How does a nanobody grip a surface where charged and greasy groups lie side by side? That is the problem at this site on the protein component of bacterial ribonuclease P, the enzyme that trims precursor tRNAs. Its strands, helices and loops mix arginines and histidines, which need water or polar partners, with prolines and aliphatic side chains, which favor burial.

The target sequence: MVASAPLLKRRFSFRRHERLRRRKDYELAFRHGSRRHTQNFTIILRPNGLKFSRLGVTVGKKVGNAVKRNRVKRCLREFFRLHKHKLPPSHDLVIVAKKDAATLAYNDVREELAAVLVRNNCI

The starting nanobody: QVQLVESGGGLVQAGGSLRLSCTASGRTSSITEYAWFRQAPGKEREFLATVDVKSGSTYYMDSVKGRFTISRDKGKNTVYLQMDSLKPEDTAVYYCTADASTGSFYDYWGQGTQVTVSS

A model of the two together, with the target as the first chain:
Amino acid sequence: MVASAPLLKRRFSFRRHERLRRRKDYELAFRHGSRRHTQNFTIILRPNGLKFSRLGVTVGKKVGNAVKRNRVKRCLREFFRLHKHKLPPSHDLVIVAKKDAATLAYNDVREELAAVLVRNNCI
Amino acid sequence: QVQLVESGGGLVQAGGSLRLSCTASGRTSSITEYAWFRQAPGKEREFLATVDVKSGSTYYMDSVKGRFTISRDKGKNTVYLQMDSLKPEDTAVYYCTADASTGSFYDYWGQGTQVTVSS
Repeated sequence: MVASAPLLKRRFSFRRHERLRRRKDYELAFRHGSRRHTQNFTIILRPNGLKFSRLGVTVGKKVGNAVKRNRVKRCLREFFRLHKHKLPPSHDLVIVAKKDAATLAYNDVREELAAVLVRNNCI
Repeated sequence: QVQLVESGGGLVQAGGSLRLSCTASGRTSSITEYAWFRQAPGKEREFLATVDVKSGSTYYMDSVKGRFTISRDKGKNTVYLQMDSLKPEDTAVYYCTADASTGSFYDYWGQGTQVTVSS
């Protein structure tokens, strides 16, 4: 018997199918996506044809060692997990970290990303 | 800075057609992309189609591909959604939206126009 997951867990999950994995999909986003530049991120958004949005993260060696890079990745995934219902539906979201991204606390990451991803005047 | 006004909604029988219009005013030179979304009562907002201002490239969700056509009149700052072969499930409020080079993605929205498709 399979126990059903609570609705609150699904609302705040980051599921396997919500991860952007294929190099082709990253390349499509980089080539054709709309983009914004913030102090610490490049944020790219492209329609994906799916009923859900996906997150891809790119955190290069310029950001720091593996510990620093993984911390940035966790912050970006945490943001997506908590706010995905406020993001444009049916889009691939790719976030590229800039060199100083690891200096941010989570709340700084959230504020920087929300400024371009969460519409202030939602109805 | 940018205002969007939709028109052309109404009642139509299943199988019929409607053409929605959206006129942009204000600082329209900053707009890079127009898109249409819709929202039916009790449902989440749905992305439908987009057109890039510079390239004219379009994209359609499978649910409307082949039935809906997004287009624009560059000289009049007007974007259109031609809706053909309408179905009762297309009943929703339709929103014209715009993405500018700054600010949030799809920061500008019109007031919405109701489309009702009777069976």

Every structure and binding outcome here comes from computational prediction, not measurement. Residues are numbered sequentially along each chain, not by an antibody scheme. Each step edits the current lead, the best design so far.

What does Phe105→Ser + Tyr106→Gln + Asp107→Gln do in the nanobody's CDR3 loop? The modelled interface deteriorates sharply, and the starting design stays. Its Phe105 nestles among target Ser34, Arg35, Arg36, Ile43, Leu45 and Leu117, its Tyr106 lies against target Pro88 and His91, and its Asp107 grazes target Arg119. The variant cannot be placed reliably. Losing the aromatic rings is the likely cause, though the edits cannot be separated.

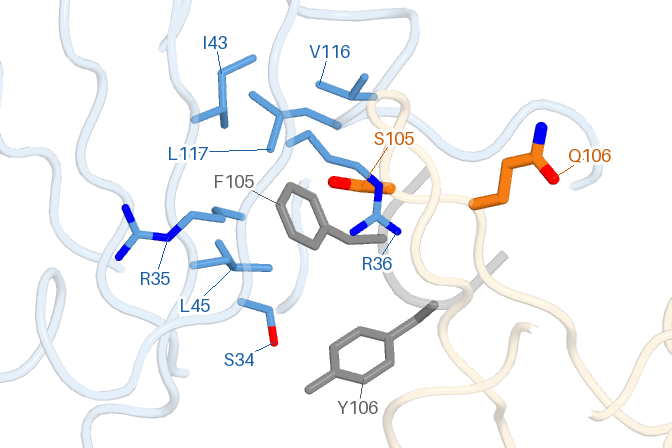
Phe105→Ser + Tyr106→Gln overlaid on the earlier pose near target Arg36, Ile43 and Leu45, with old side chains gray, new ones orange and target residues blue. Each close-up shows one of several predicted models, with close polar atoms joined by dashes; the description keeps to bonds found in a majority of the models.

How does Gly103→Ile fare on its own? It is expected to reduce affinity greatly and is dropped. The binder's Gly103 hydrogen-bonds through its backbone to target Arg36, whereas isoleucine leaves no dependable binding mode. A bulky, β-branched residue may disfavor the loop shape behind that bond.

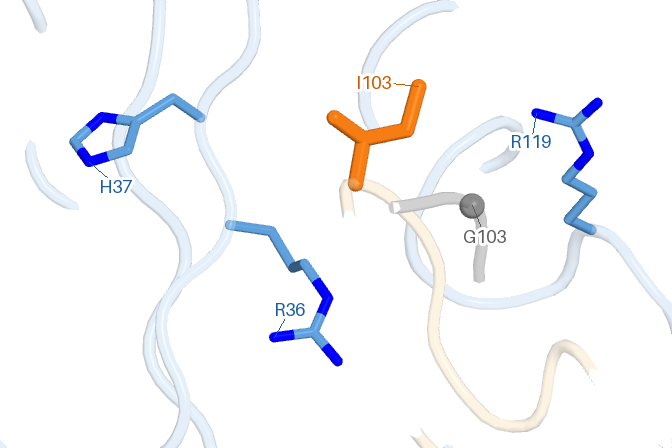
Gly103→Ile beside target Arg36, His37 and Arg119.

What about Tyr59→Met + Phe105→Ile? The predicted effect is strongly negative, so the current lead stands. In CDR2, Tyr59 rests on target Pro47 and Gly49 and hydrogen-bonds to the latter's backbone. Both replacements are hydrophobic, yet the binder's position becomes uncertain, suggesting that greasiness alone cannot replace at least one of these rings.

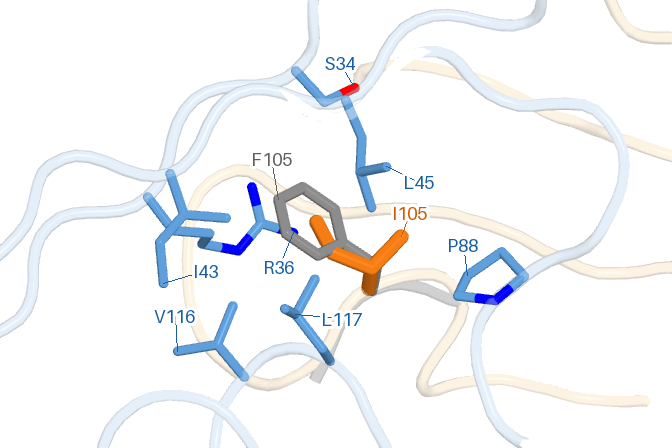
Phe105→Ile among target Arg36, Ile43, Leu45 and Leu117.

What happens with Phe105→Gln alone? The modelled interface deteriorates severely, and the edit is discarded. Besides burying its ring, Phe105 makes a backbone-to-backbone hydrogen bond with target Val116. Glutamine could in principle keep that bond, but no convincing complex emerges, which points to the ring's fit as the missing ingredient.

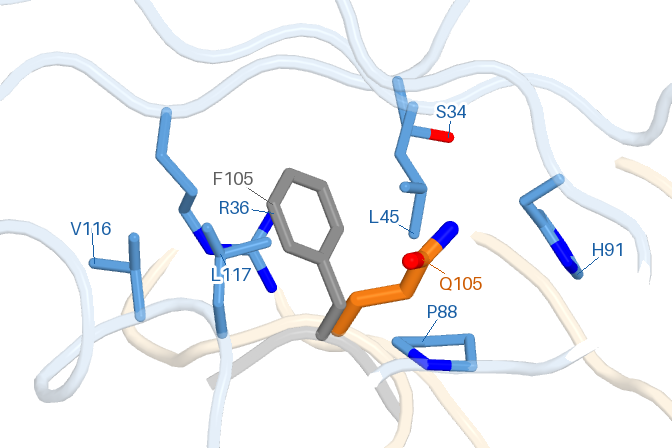
Phe105→Gln overlaid on the earlier pose, with target Leu45, Val116 and Leu117.

Where does Ala100→Gln + Tyr106→Ser take the design? The pair is expected to reduce affinity sharply and is not kept. In the current lead, the Ala100 backbone bonds to target Arg36, while Tyr106 both presses against and hydrogen-bonds to target His91. The variant has no trustworthy placement. Serine is probably too short to replace tyrosine, though the glutamine may also contribute.

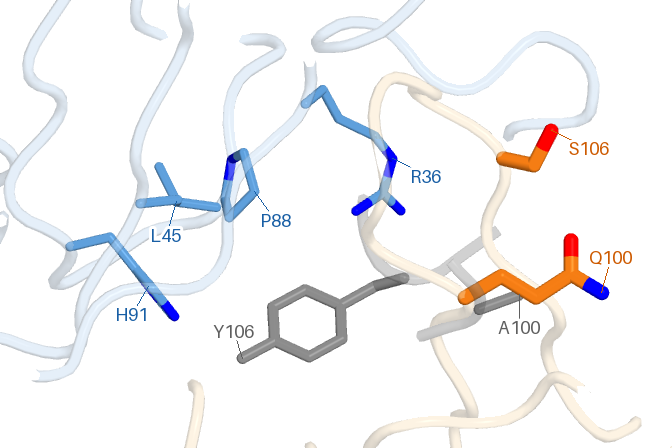
Ala100→Gln + Tyr106→Ser overlaid on the earlier pose, with target Arg36, Pro88 and His91.

What comes of Tyr59→Ser + Thr102→Val + Phe105→Tyr? The predicted effect is heavily negative, leaving the starting design in place. The binder's Thr102 only brushes target Arg36, so the other edits are likelier reasons why no reliable pose forms. Serine removes the ring lying on target Pro47, and tyrosine brings a hydroxyl into partly hydrophobic surroundings. Either could be responsible.

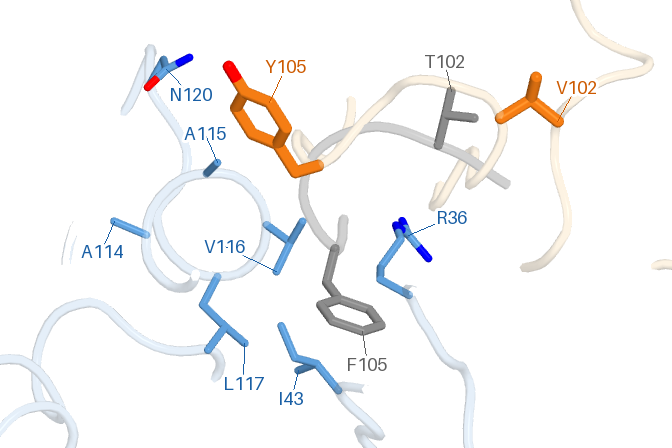
Thr102→Val + Phe105→Tyr overlaid on the earlier pose, near target Arg36, Ile43 and Val116.

How does the interface respond to Tyr59→Phe? The modelled interface improves, and this variant becomes the current lead. Phe59 gives up the hydrogen bond to target Gly49 but still covers Pro47 and Gly49, and now meets Asn48 too. This target loop seems to reward the ring more than the hydroxyl. Farther away, binder Tyr106 and Asp107 gain backbone hydrogen bonds to target Arg119, which may also help.

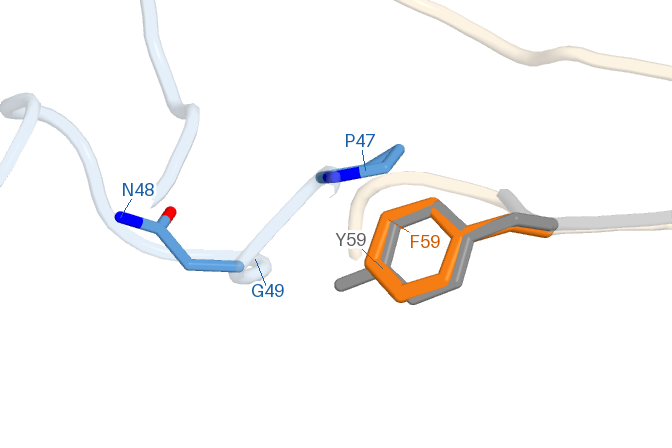
Tyr59→Phe with target Pro47, Asn48 and Gly49.

What does Phe105→Leu do? It is expected to reduce affinity greatly, so phenylalanine stays. The ring spans the target from Ser34 and Arg36 across Ile43 and Leu45 to Val116 and Leu117, while the leucine variant finds no secure seat. Leucine is nonpolar but presumably lacks the breadth and flatness to bridge these strands and the helix.

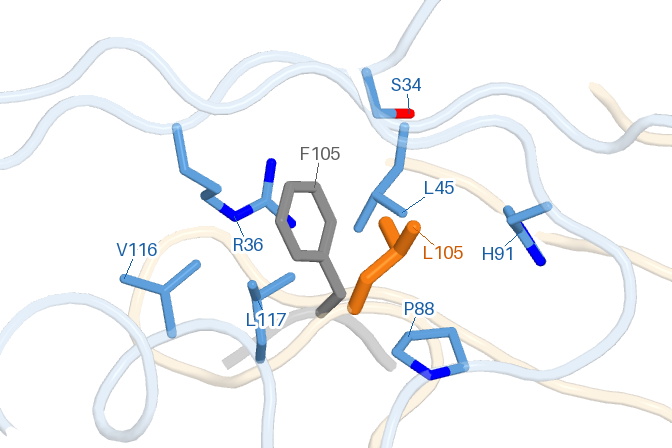
Phe105→Leu amid target Ser34, Arg36, Leu45 and Leu117.

What follows from Glu33→Arg + Ser104→Gly? The predicted effect is positive, and both edits are carried forward. In CDR1, Arg33 bonds to target Ser34 as glutamate did, and also reaches the backbone of target His32. Gly104 keeps its backbone bond to target Arg36 but loses serine's contacts with target Ala115 and Val116.

Elsewhere, binder Asp99 gains a hydrogen bond to target Ser34. Binder Thr102 and Asp107 lose backbone bonds to target Arg36 and Arg119, respectively, and binder Trp109 leaves that Arg119. With such mixed changes, neither edit can claim the gain.

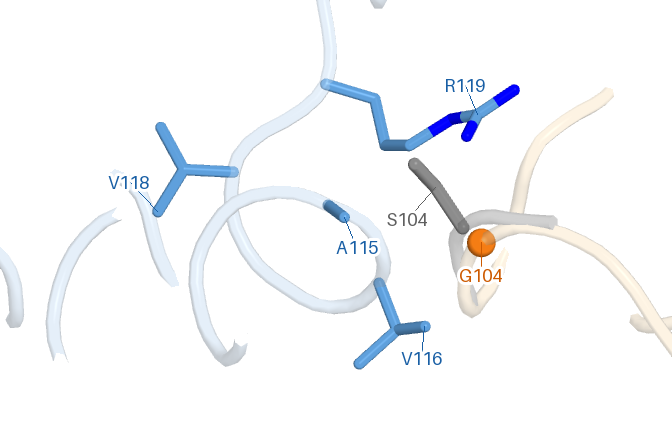
Ser104→Gly near target Ala115, Val116 and Arg119.

How does Phe59→Leu + Ser101→Tyr compare? The modelled interface deteriorates, and the current lead is retained. Leu59 holds target Pro47 and Gly49 but loses Asn48, while binder position 101 only skims target Arg35 and Arg36 with either side chain. Reduced coverage at 59 is the likelier cause, despite new packing by binder Thr50 and Met61.

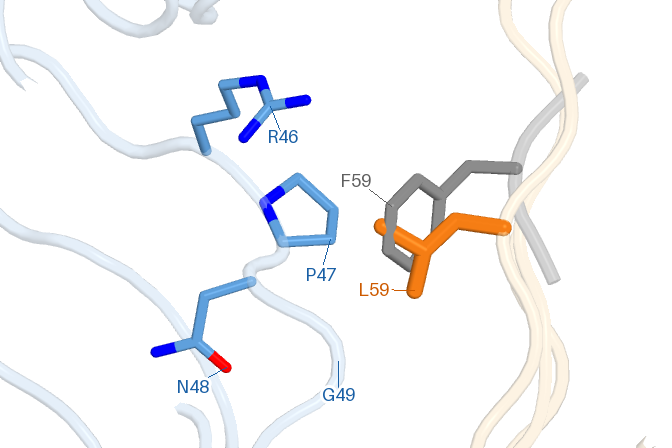
Phe59→Leu beside target Pro47, Asn48 and Gly49.

And Arg33→Ser + Ser101→Tyr? Predicted affinity is essentially unchanged, and the pair is not adopted. Ser33 loses arginine's bonds to target His32 and Ser34, and the binder's Tyr101 again stays peripheral. Those bonds appear dispensable, unless the edits offset each other.

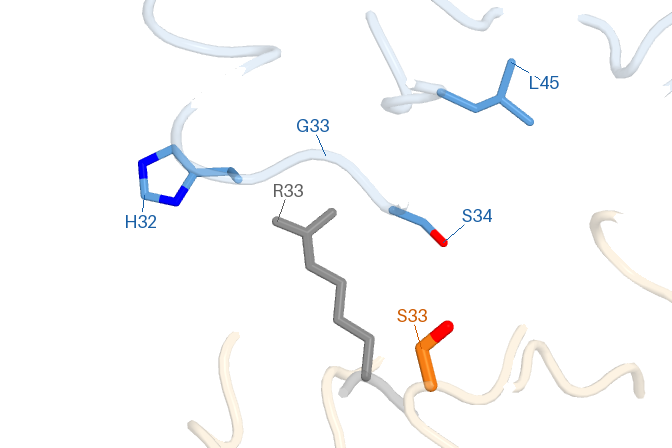
Arg33→Ser with target His32, Gly33 and Ser34.

What is the effect of Asp107→Ser? The predicted effect is neutral, so aspartate remains. In the current lead it forms a salt bridge with target Arg119, which serine hardly reaches. Such a bridge may earn little more than it costs to pull its charges from water.

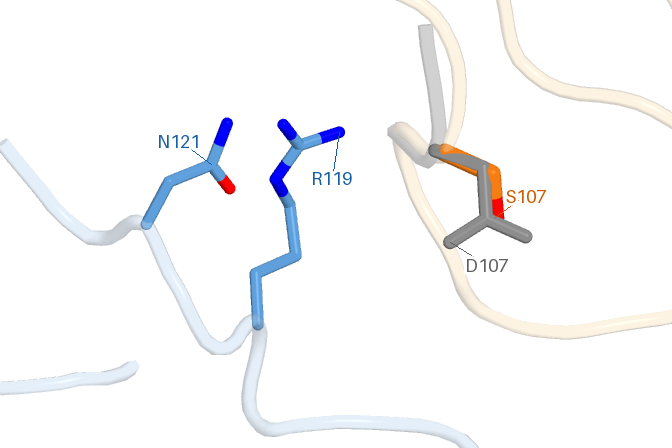
Asp107→Ser near target Arg119 and Asn121.

What does Thr50→Leu + Thr102→Ser + Gly104→Ala bring? This step is expected to enhance affinity, and all three edits join the current lead. The binder's Leu50 settles onto target Pro47, which threonine only grazed. Ala104 adds contact with target Val116 while preserving the backbone bond to target Arg36, and Ser102 remains marginal. Binder Arg33 now leans on target Ser34 instead of hydrogen-bonding to it. Added nonpolar packing plausibly explains the gain, though no edit is isolated.

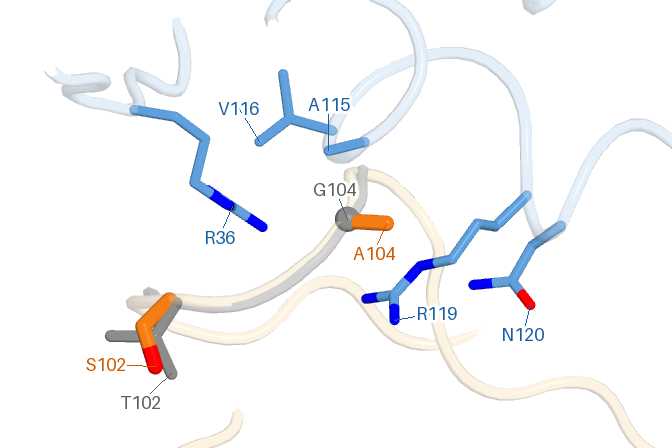
Thr102→Ser + Gly104→Ala with target Arg36, Ala115 and Val116.

How does Ser101→Glu + Ala104→Asp + Phe105→Met turn out? The modelled interface deteriorates drastically, and the edits are rejected. Acids might seem suited to an arginine-rich site, but no credible complex forms. Aspartate puts charge where alanine met target Val116, and methionine removes the ring beside target Ile43 and Leu45, so several causes are possible.

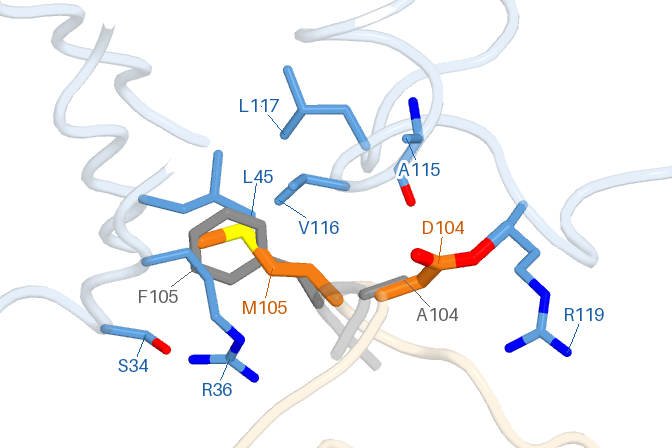
Ala104→Asp + Phe105→Met among target Arg36, Leu45, Val116 and Leu117.

What happens with Phe59→Ile + Gly103→Gln? The predicted effect is negative, and the current lead holds. Ile59 keeps target Pro47 but loses Asn48 and Gly49. Gln103 loses glycine's backbone bond to target Arg36 and makes only glancing contact there and with target Val116. Either loss could matter, although the complex does accommodate a side chain at 103 here.

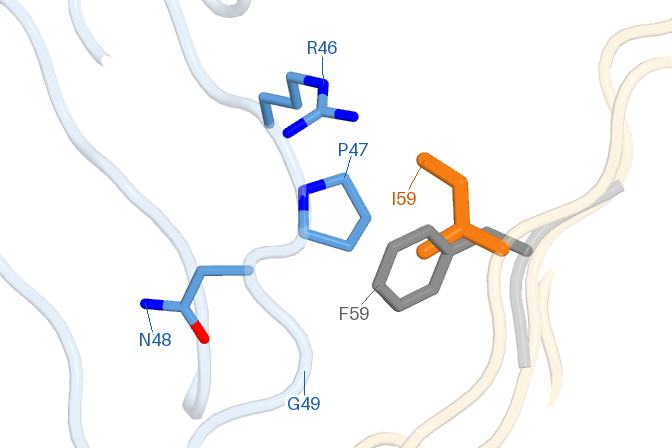
Phe59→Ile beside target Pro47, Asn48 and Gly49.

The best design overall carries Glu33→Arg + Thr50→Leu + Tyr59→Phe + Thr102→Ser + Ser104→Ala. Its interface is confidently modelled and is predicted to be far better than the starting one.

Its sequence: QVQLVESGGGLVQAGGSLRLSCTASGRTSSITRYAWFRQAPGKEREFLALVDVKSGSTFYMDSVKGRFTISRDKGKNTVYLQMDSLKPEDTAVYYCTADASSGAFYDYWGQGTQVTVSS

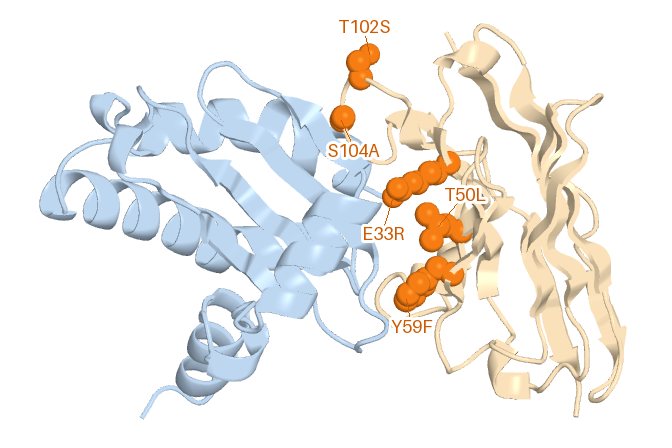
The final complex, with the target pale blue, the binder pale orange and side chains that differ from the start as orange spheres.

So what does this target want? Above all, the predictions favor phenylalanine at binder position 105, bridging the target's strands and helix: every variant lacking it fares far worse. They also favor keeping Tyr106 against target Pro88 and His91, although it is never edited alone. Target Arg36 is held by a salt bridge from binder Asp99 and by the CDR3 backbone, where small residues, glycine at 103 and alanine at 104, appear to suit best.

On the target loop from Pro47 to Gly49, the predictions favor nonpolar cover from binder Phe59 and probably Leu50, alongside framework Phe47 and Met61. Polar contacts from binder positions 33 and 107 look negotiable, and 101 and 102 are peripheral. The models argue against trading the rings at 59, 105 and 106 for aliphatic or small polar side chains, adding bulk at 103 and, more tentatively, placing charge at 104.